The surface this nanobody covered on bacterial formate dehydrogenase joined an extended strand near the N-terminus to a neighbouring, largely helical patch, where acidic side chains lay among hydrophobic ones.

The target sequence was: MSGAEPALTYEDEHLIAMAHQIAANMPVDQDVRERMAIHLRTFWTPVMRDRLGSLAIAHPEMVIDDVRDALQRANEGVRR

The starting nanobody was: QVQLQESGGGLVQAGGSLRLSCAASGRSVSLMIVGWYRQAPGKERELVATILRSGSTNYADSVRGRFTIARDNAKNTVYLQMNSLNPEDTAVYYCNAIVFDSSTRTYLKYWGQGTQVTVSS

Folding the sequences together gives this model.
Amino acid sequence: MSGAEPALTYEDEHLIAMAHQIAANMPVDQDVRERMAIHLRTFWTPVMRDRLGSLAIAHPEMVIDDVRDALQRANEGVRR
Amino acid sequence: QVQLQESGGGLVQAGGSLRLSCAASGRSVSLMIVGWYRQAPGKERELVATILRSGSTNYADSVRGRFTIARDNAKNTVYLQMNSLNPEDTAVYYCNAIVFDSSTRTYLKYWGQGTQVTVSS
């Protein structure tokens, strides 16, 4: 028997969905991970990035690789 | 209530294939984010594959190209097709699902009990 665990709020799922939609709208002929990282650094607050990072750790099944990698780049700073 | 039941594990020789099933009840699997995890003796549990509500999939690097996750809505089941198995794939495999619960207005996570996969050399 498996019981349910609380996972995330509706607002948390919305944050993930927003990140996924932004990544999906990037031009397919571009480096999506780099473009997404620039977007996150430029337009997302540190609080939003920290929250997305916490969600990606706690619920890795919910966050696609491109967004996870882009967030890591944004938090480490963009060199080029 | 959502329940998940894994099946399809067993003993297989290296190079072989197995298909694991995660049968869901209580809600349509089309409403779920479903992941397959595995845990080998002495190691941390790791995410192997995921399928989102959109049908988008992600794979761990160690299984990419060998494992395929797929959803069958008619059978309310998520499959993990595992090809070209090697002894390092030996583990207990678990499925989970994340599902919106309207009564609590939150997402809940459910786990199956696991199924053993053993790959002999």

Numbering runs sequentially along each chain and follows no antibody scheme. All structures and outcomes were computed from models of the interface, and none was measured.

At the outset, the target's Glu61 accepted hydrogen bonds from the binder's Tyr37 and Asn96 and formed a salt bridge with its Lys109. The binder's Ile33, Leu52 and Ile98 gathered around target Met62, while in CDR3 the backbones of Tyr107 and Lys109 paired with the target strand.

In the first round, L52Y/Y110W was predicted to weaken binding greatly. Leu52 in CDR2 had rested against target Met62, and Tyr110 in CDR3 against target Ala4. The larger rings may have crowded these sites, but the variant could not be placed reliably, so its contacts were unknown.

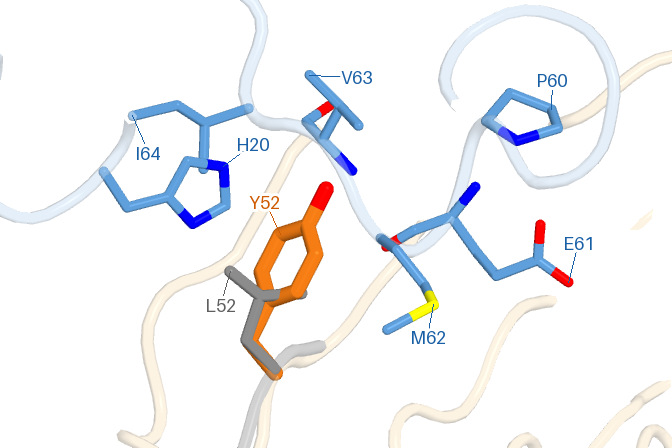
L52Y is overlaid on the earlier pose near target His20, Met62 and Ile64, with the old side chain gray, the new one orange and target residues blue. The close-ups each come from a single predicted structure, whose polar contacts are dashed; the text follows the consensus of the predictions, so the two can differ.

Under T50K/I98N, again made from the starting design, the modelled interaction was strongly disfavoured. Thr50 in CDR2 had touched target Glu61, and Ile98 in CDR3 had covered His59, Glu61 and Met62. No dependable pose emerged. A long lysine might fit poorly even beside an acid, and asparagine would offer methionine little hydrophobic surface.

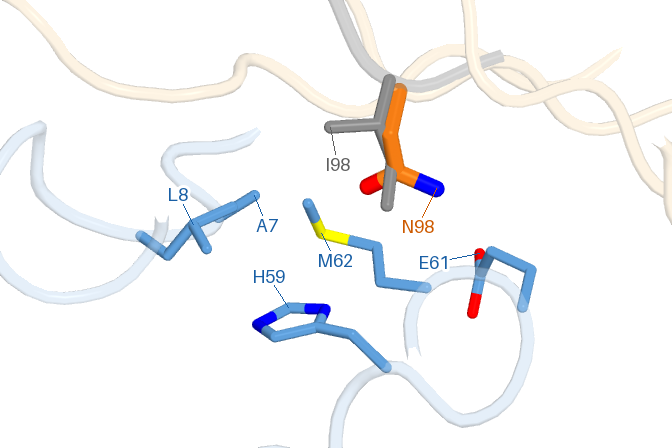
I98N is overlaid on the earlier pose beside target His59, Glu61 and Met62.

Carrying Y107V/L108W, the binder formed a far weaker predicted interaction than the starting design. Its Tyr107 had lain across target Leu8, Tyr10 and Glu13, hydrogen bonding to the last, while Leu108 met target Ala4. Valine probably could not span the tyrosine's site, although the variant's position was too uncertain to confirm this.

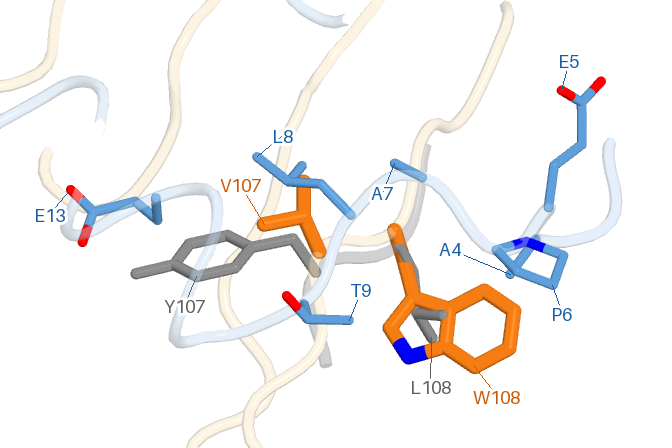
Y107V/L108W is superimposed on the earlier pose along target Ala4 to Thr9 and Glu13.

For I98N/Y107Q, computed binding moved sharply downward. Both CDR3 edits put polar amides where nonpolar surface had met the target, at Met62 and Leu8 respectively. Lost packing was a plausible cause, but no trustworthy arrangement was found, and the starting design stayed in place.

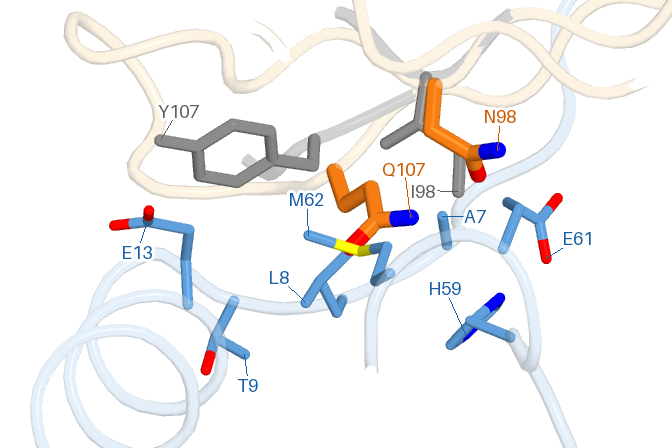
I98N/Y107Q is laid onto the earlier pose near target Leu8, Glu13, Glu61 and Met62.

With T106I/L108F, predicted affinity improved, and both CDR3 edits were carried forward. Thr106 had only grazed target Leu8, whereas isoleucine lay against Pro6 and Thr9. Phe108 kept the leucine's contact with target Ala4 and extended it to Glu5 and Pro6. The binder's Arg105 also gained backbone pairing and packing with target Tyr10. Together, the larger hydrophobic groups appeared to seat the loop along more of the strand.

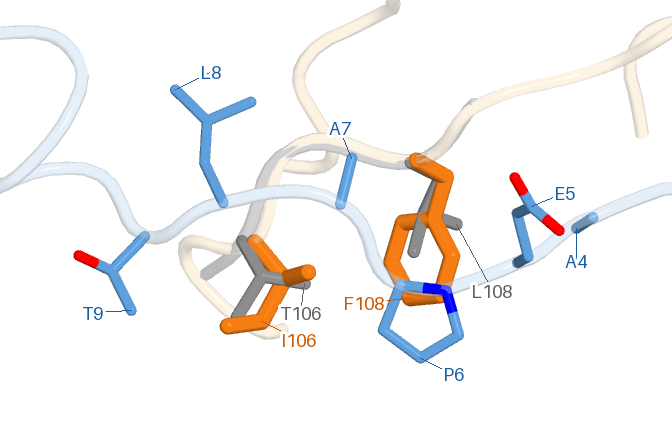
T106I/L108F is shown along the target segment from Ala4 to Thr9.

After L52I, modelled binding deteriorated relative to the best design so far, and leucine was retained. In these models either CDR2 side chain merely brushed target His20, Glu61, Met62 and Ile64, so the contacts did not explain the decline.

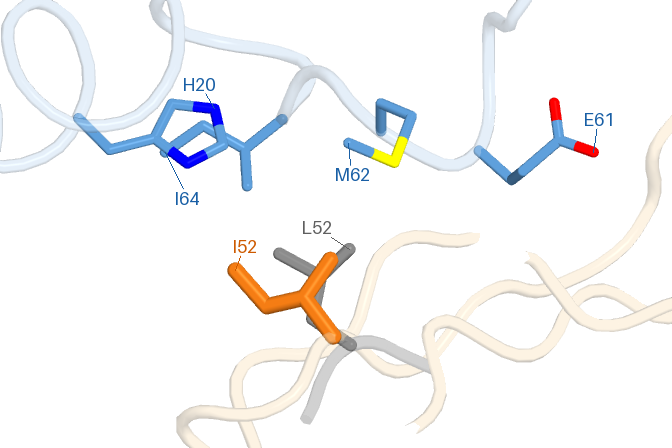
L52I is shown among target His20, Glu61, Met62 and Ile64.

In the seventh round, I33V/S56R was predicted to strengthen binding, and the pair was kept. Val33 in CDR1 preserved the isoleucine's packing against target Glu61 and Met62. In CDR2, Ser56 had lacked a steady partner, but arginine lay on target Ile64 and formed a salt bridge with Asp66. Its hydrocarbon stem and charged tip seemed well matched to that mixed surface, though neither edit was tested alone.

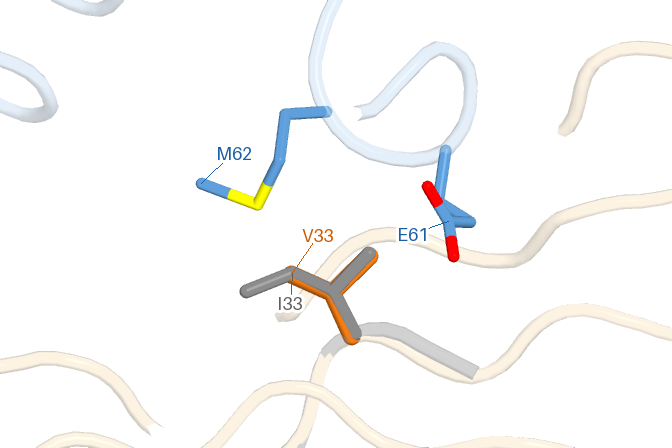
I33V is shown beside target Glu61 and Met62.

Under L52I, tried on this new background, the computed interaction was essentially unaffected. Here Leu52 packed against target Met62, while isoleucine only skimmed it and its neighbours. The looser contact apparently cost little in this setting, but the edit was not adopted.

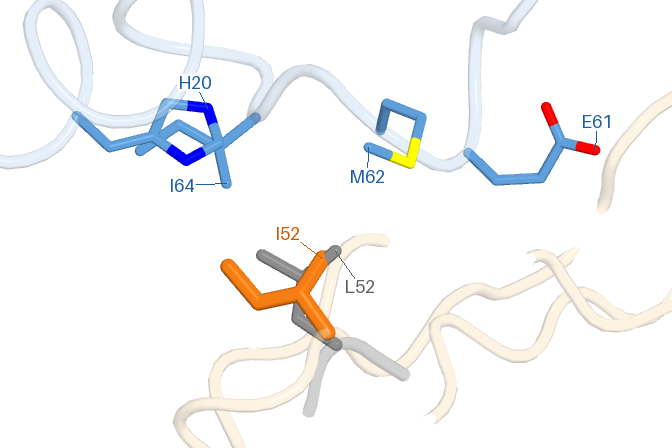
L52I is drawn with target His20, Glu61, Met62 and Ile64.

Carrying I106E/Y110R, the binder was expected to bind far more weakly than the best design so far. Glu106 touched target Ala7 in place of the isoleucine's Pro6 and Thr9, and Arg110 found no lasting partner where tyrosine had covered Gly3 and Ala4. The binder's Phe108 also lost target Glu5 and Pro6, and Thr50 lost a hydrogen bond to the Glu61 backbone. Charged groups at these packing positions seemed to loosen the loop's hold on the strand.

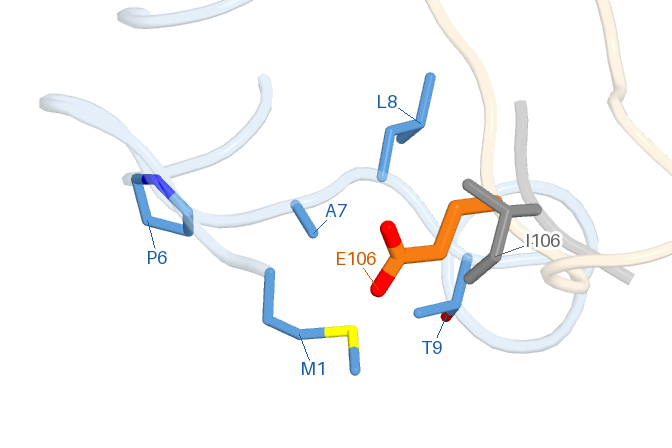
I106E is shown near target Pro6, Ala7, Leu8 and Thr9.

For R56S/Y107K, the predicted direction was steeply downward, and no reliable pose was obtained. The edits removed the arginine that had paired with target Asp66 and the ring that had covered Leu8, Thr9 and Glu13. Earlier designs had docked with Ser56, which cast suspicion on Lys107, although both changes could have contributed.

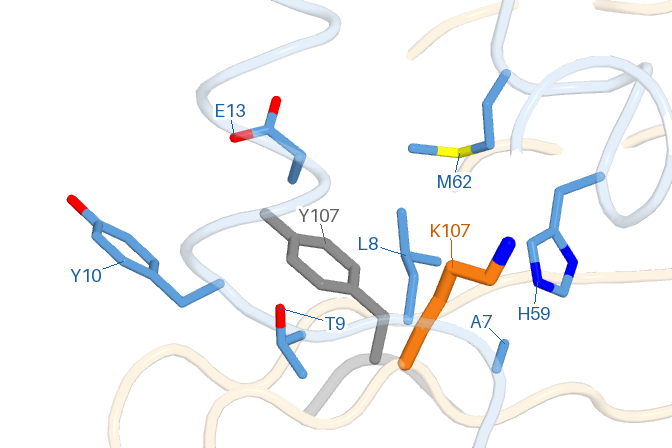
Y107K is overlaid on the earlier pose near target Leu8, Thr9, Tyr10 and Glu13.

F100G brought an improvement in computed affinity and became part of the best design so far. Phe100 in CDR3 had leaned on target Tyr10, which glycine scarcely reached. However, the backbone of binder Ser102 now hydrogen bonded to Tyr10, and Asn58 gained a hydrogen bond to target Asp65. Removing the ring, or freeing the backbone, may have let the loop settle more favourably. A side chain could evidently touch the target without being the best choice for its position.

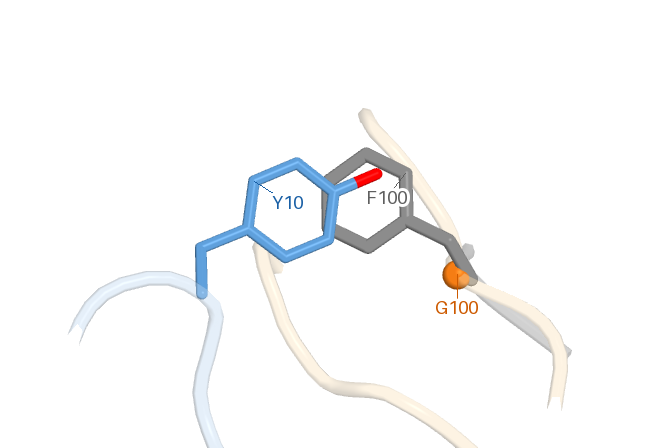
F100G is shown next to target Tyr10.

With T50A/S102G, predicted binding persisted about unchanged, and neither edit was kept. Ala50 still touched target Glu61 but lacked the hydroxyl that had bonded to its backbone. Gly102 preserved the bond to target Tyr10, which required only main-chain atoms from the binder. Leu52 lost its packing with target Met62 and Asn58 a hydrogen bond to Asp65, and the contacts left unclear why these losses cost so little.

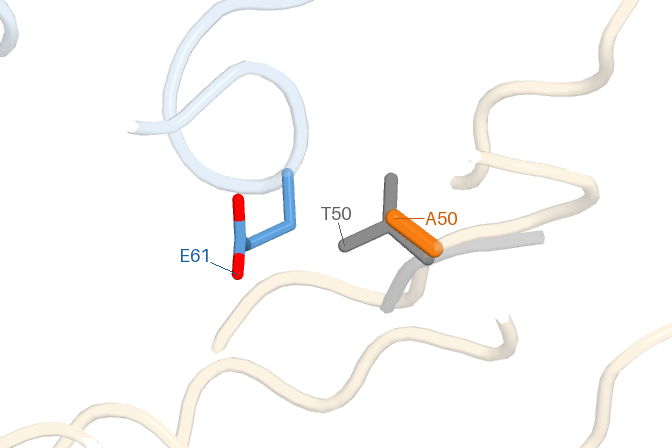
T50A is shown beside target Glu61.

In the thirteenth round, V33I/L52I left modelled binding much the same and was set aside. Either residue at binder position 33 packed against target Glu61 and Met62, suggesting room for an extra methyl group. Ile52 kept the leucine's contact with target Ile64 but lost Met62. A hydrogen bond from Asn58 to target Asp65 and a salt bridge from Arg105 to target Glu11 also disappeared, without evident net penalty.

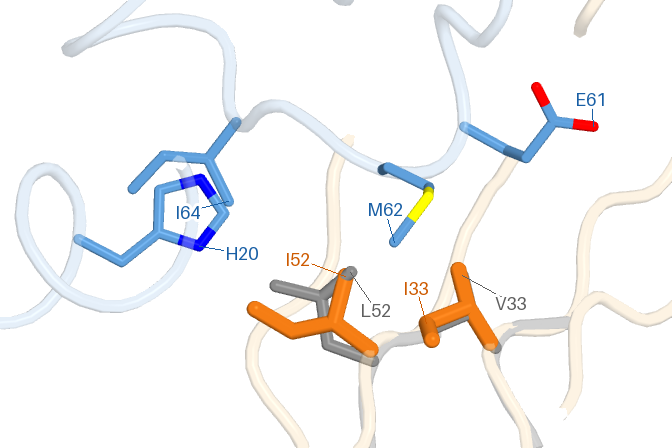
V33I/L52I is shown with target His20, Glu61, Met62 and Ile64.

Under Y107F/Y110G, the predicted interaction was heavily disfavoured. Tyr107, which had lain against target Leu8, Tyr10 and Glu13, lost only its hydroxyl, whereas Tyr110 lost the entire side chain that had met Ala4. With no credible pose, the effect of the missing hydroxyl could not be separated from that of the missing ring.

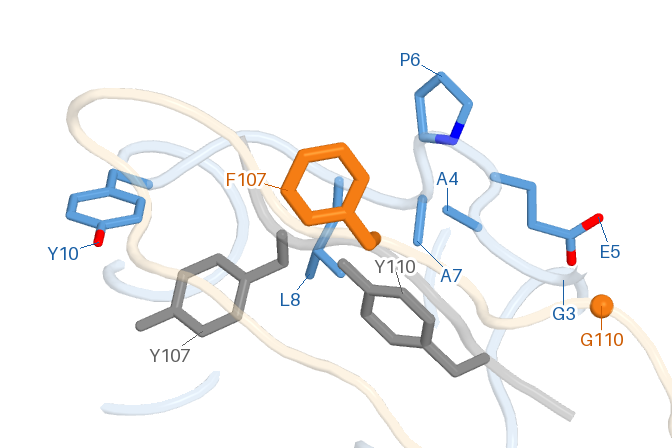
Y107F/Y110G is superimposed on the earlier pose near target Ala4, Leu8 and Tyr10.

Carrying Y107R/Y110E, the binder formed a much weaker computed interaction than the best design so far. The same two tyrosines gave way to flexible, charged side chains, which probably could not reproduce their flat packing against target Leu8 and Ala4. The variant's placement was again unresolved.

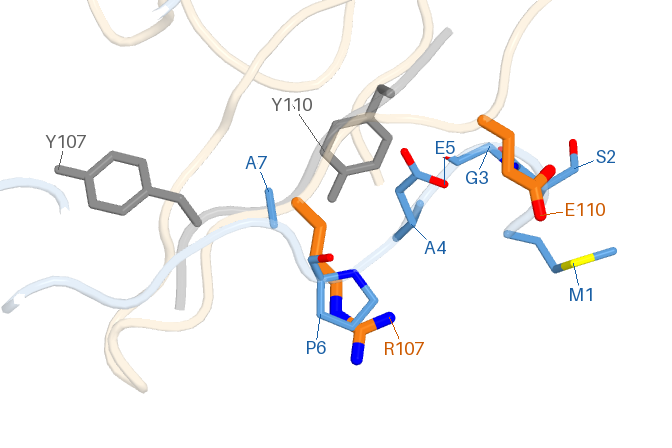
Y107R/Y110E is laid onto the earlier pose beside target Met1 to Ala7.

For I98Y/R105K, predicted binding moved in neither direction appreciably, and the pair was not retained. Tyr98 kept the isoleucine's contacts with target Glu61 and Met62, reached Ala7, Leu8 and His59, and hydrogen bonded to His59 and Glu61. Yet binder Lys109 lost its own bonds to those two residues, and Ile106 left target Thr9. Lys105 held target Tyr10 as arginine had, but lacked the salt bridge to Glu11. Gains and losses appeared to cancel.

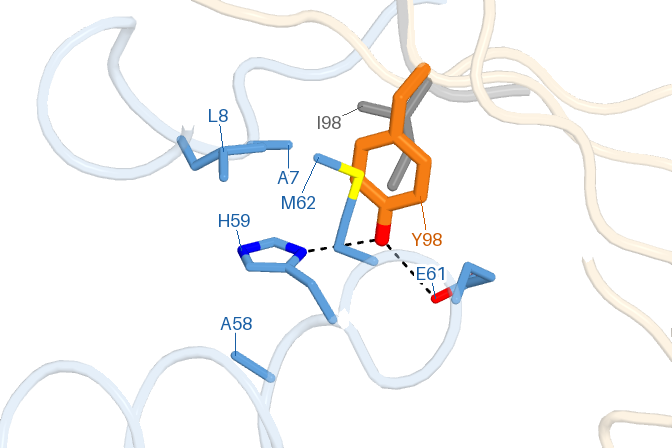
I98Y is shown among target Ala7, Leu8, His59, Glu61 and Met62.

The best design overall came from the eleventh round and carried I33V/S56R/F100G/T106I/L108F. It was predicted to bind far better than the starting nanobody, with a confidently modelled interface.

Its sequence was: QVQLQESGGGLVQAGGSLRLSCAASGRSVSLMVVGWYRQAPGKERELVATILRSGRTNYADSVRGRFTIARDNAKNTVYLQMNSLNPEDTAVYYCNAIVGDSSTRIYFKYWGQGTQVTVSS

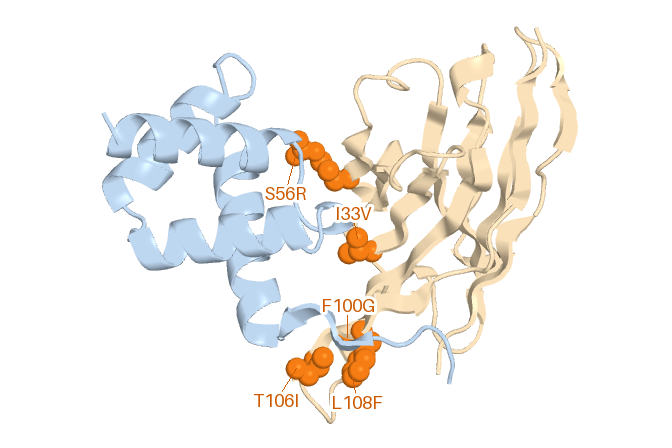
The whole final complex is shown with the target pale blue, the binder pale orange and side chains that differ from the start as orange spheres.

On the helical patch, the predictions favoured a binder that surrounded target Glu61 with polar partners (Tyr37, Asn96 and Lys109, none of them varied) and met Met62 with aliphatic side chains at positions 33, 52 and 98. Leucine was the safer choice at 52, and 98 accommodated tyrosine in one paired edit. Binder arginines at 53, 56, 64 and 105 matched target Glu13, Asp66, Asp65 and Glu11, respectively.

Along the strand, the predictions favoured backbone pairing through binder positions 105, 107 and 109, supported by hydrophobic Ile106 and Phe108, tyrosines at 107 and 110, and glycine at 100. The changes to avoid were replacement of either tyrosine, asparagine at 98, lysine at 50 and glutamate at 106. Each accompanied a large predicted loss, although always alongside a second edit.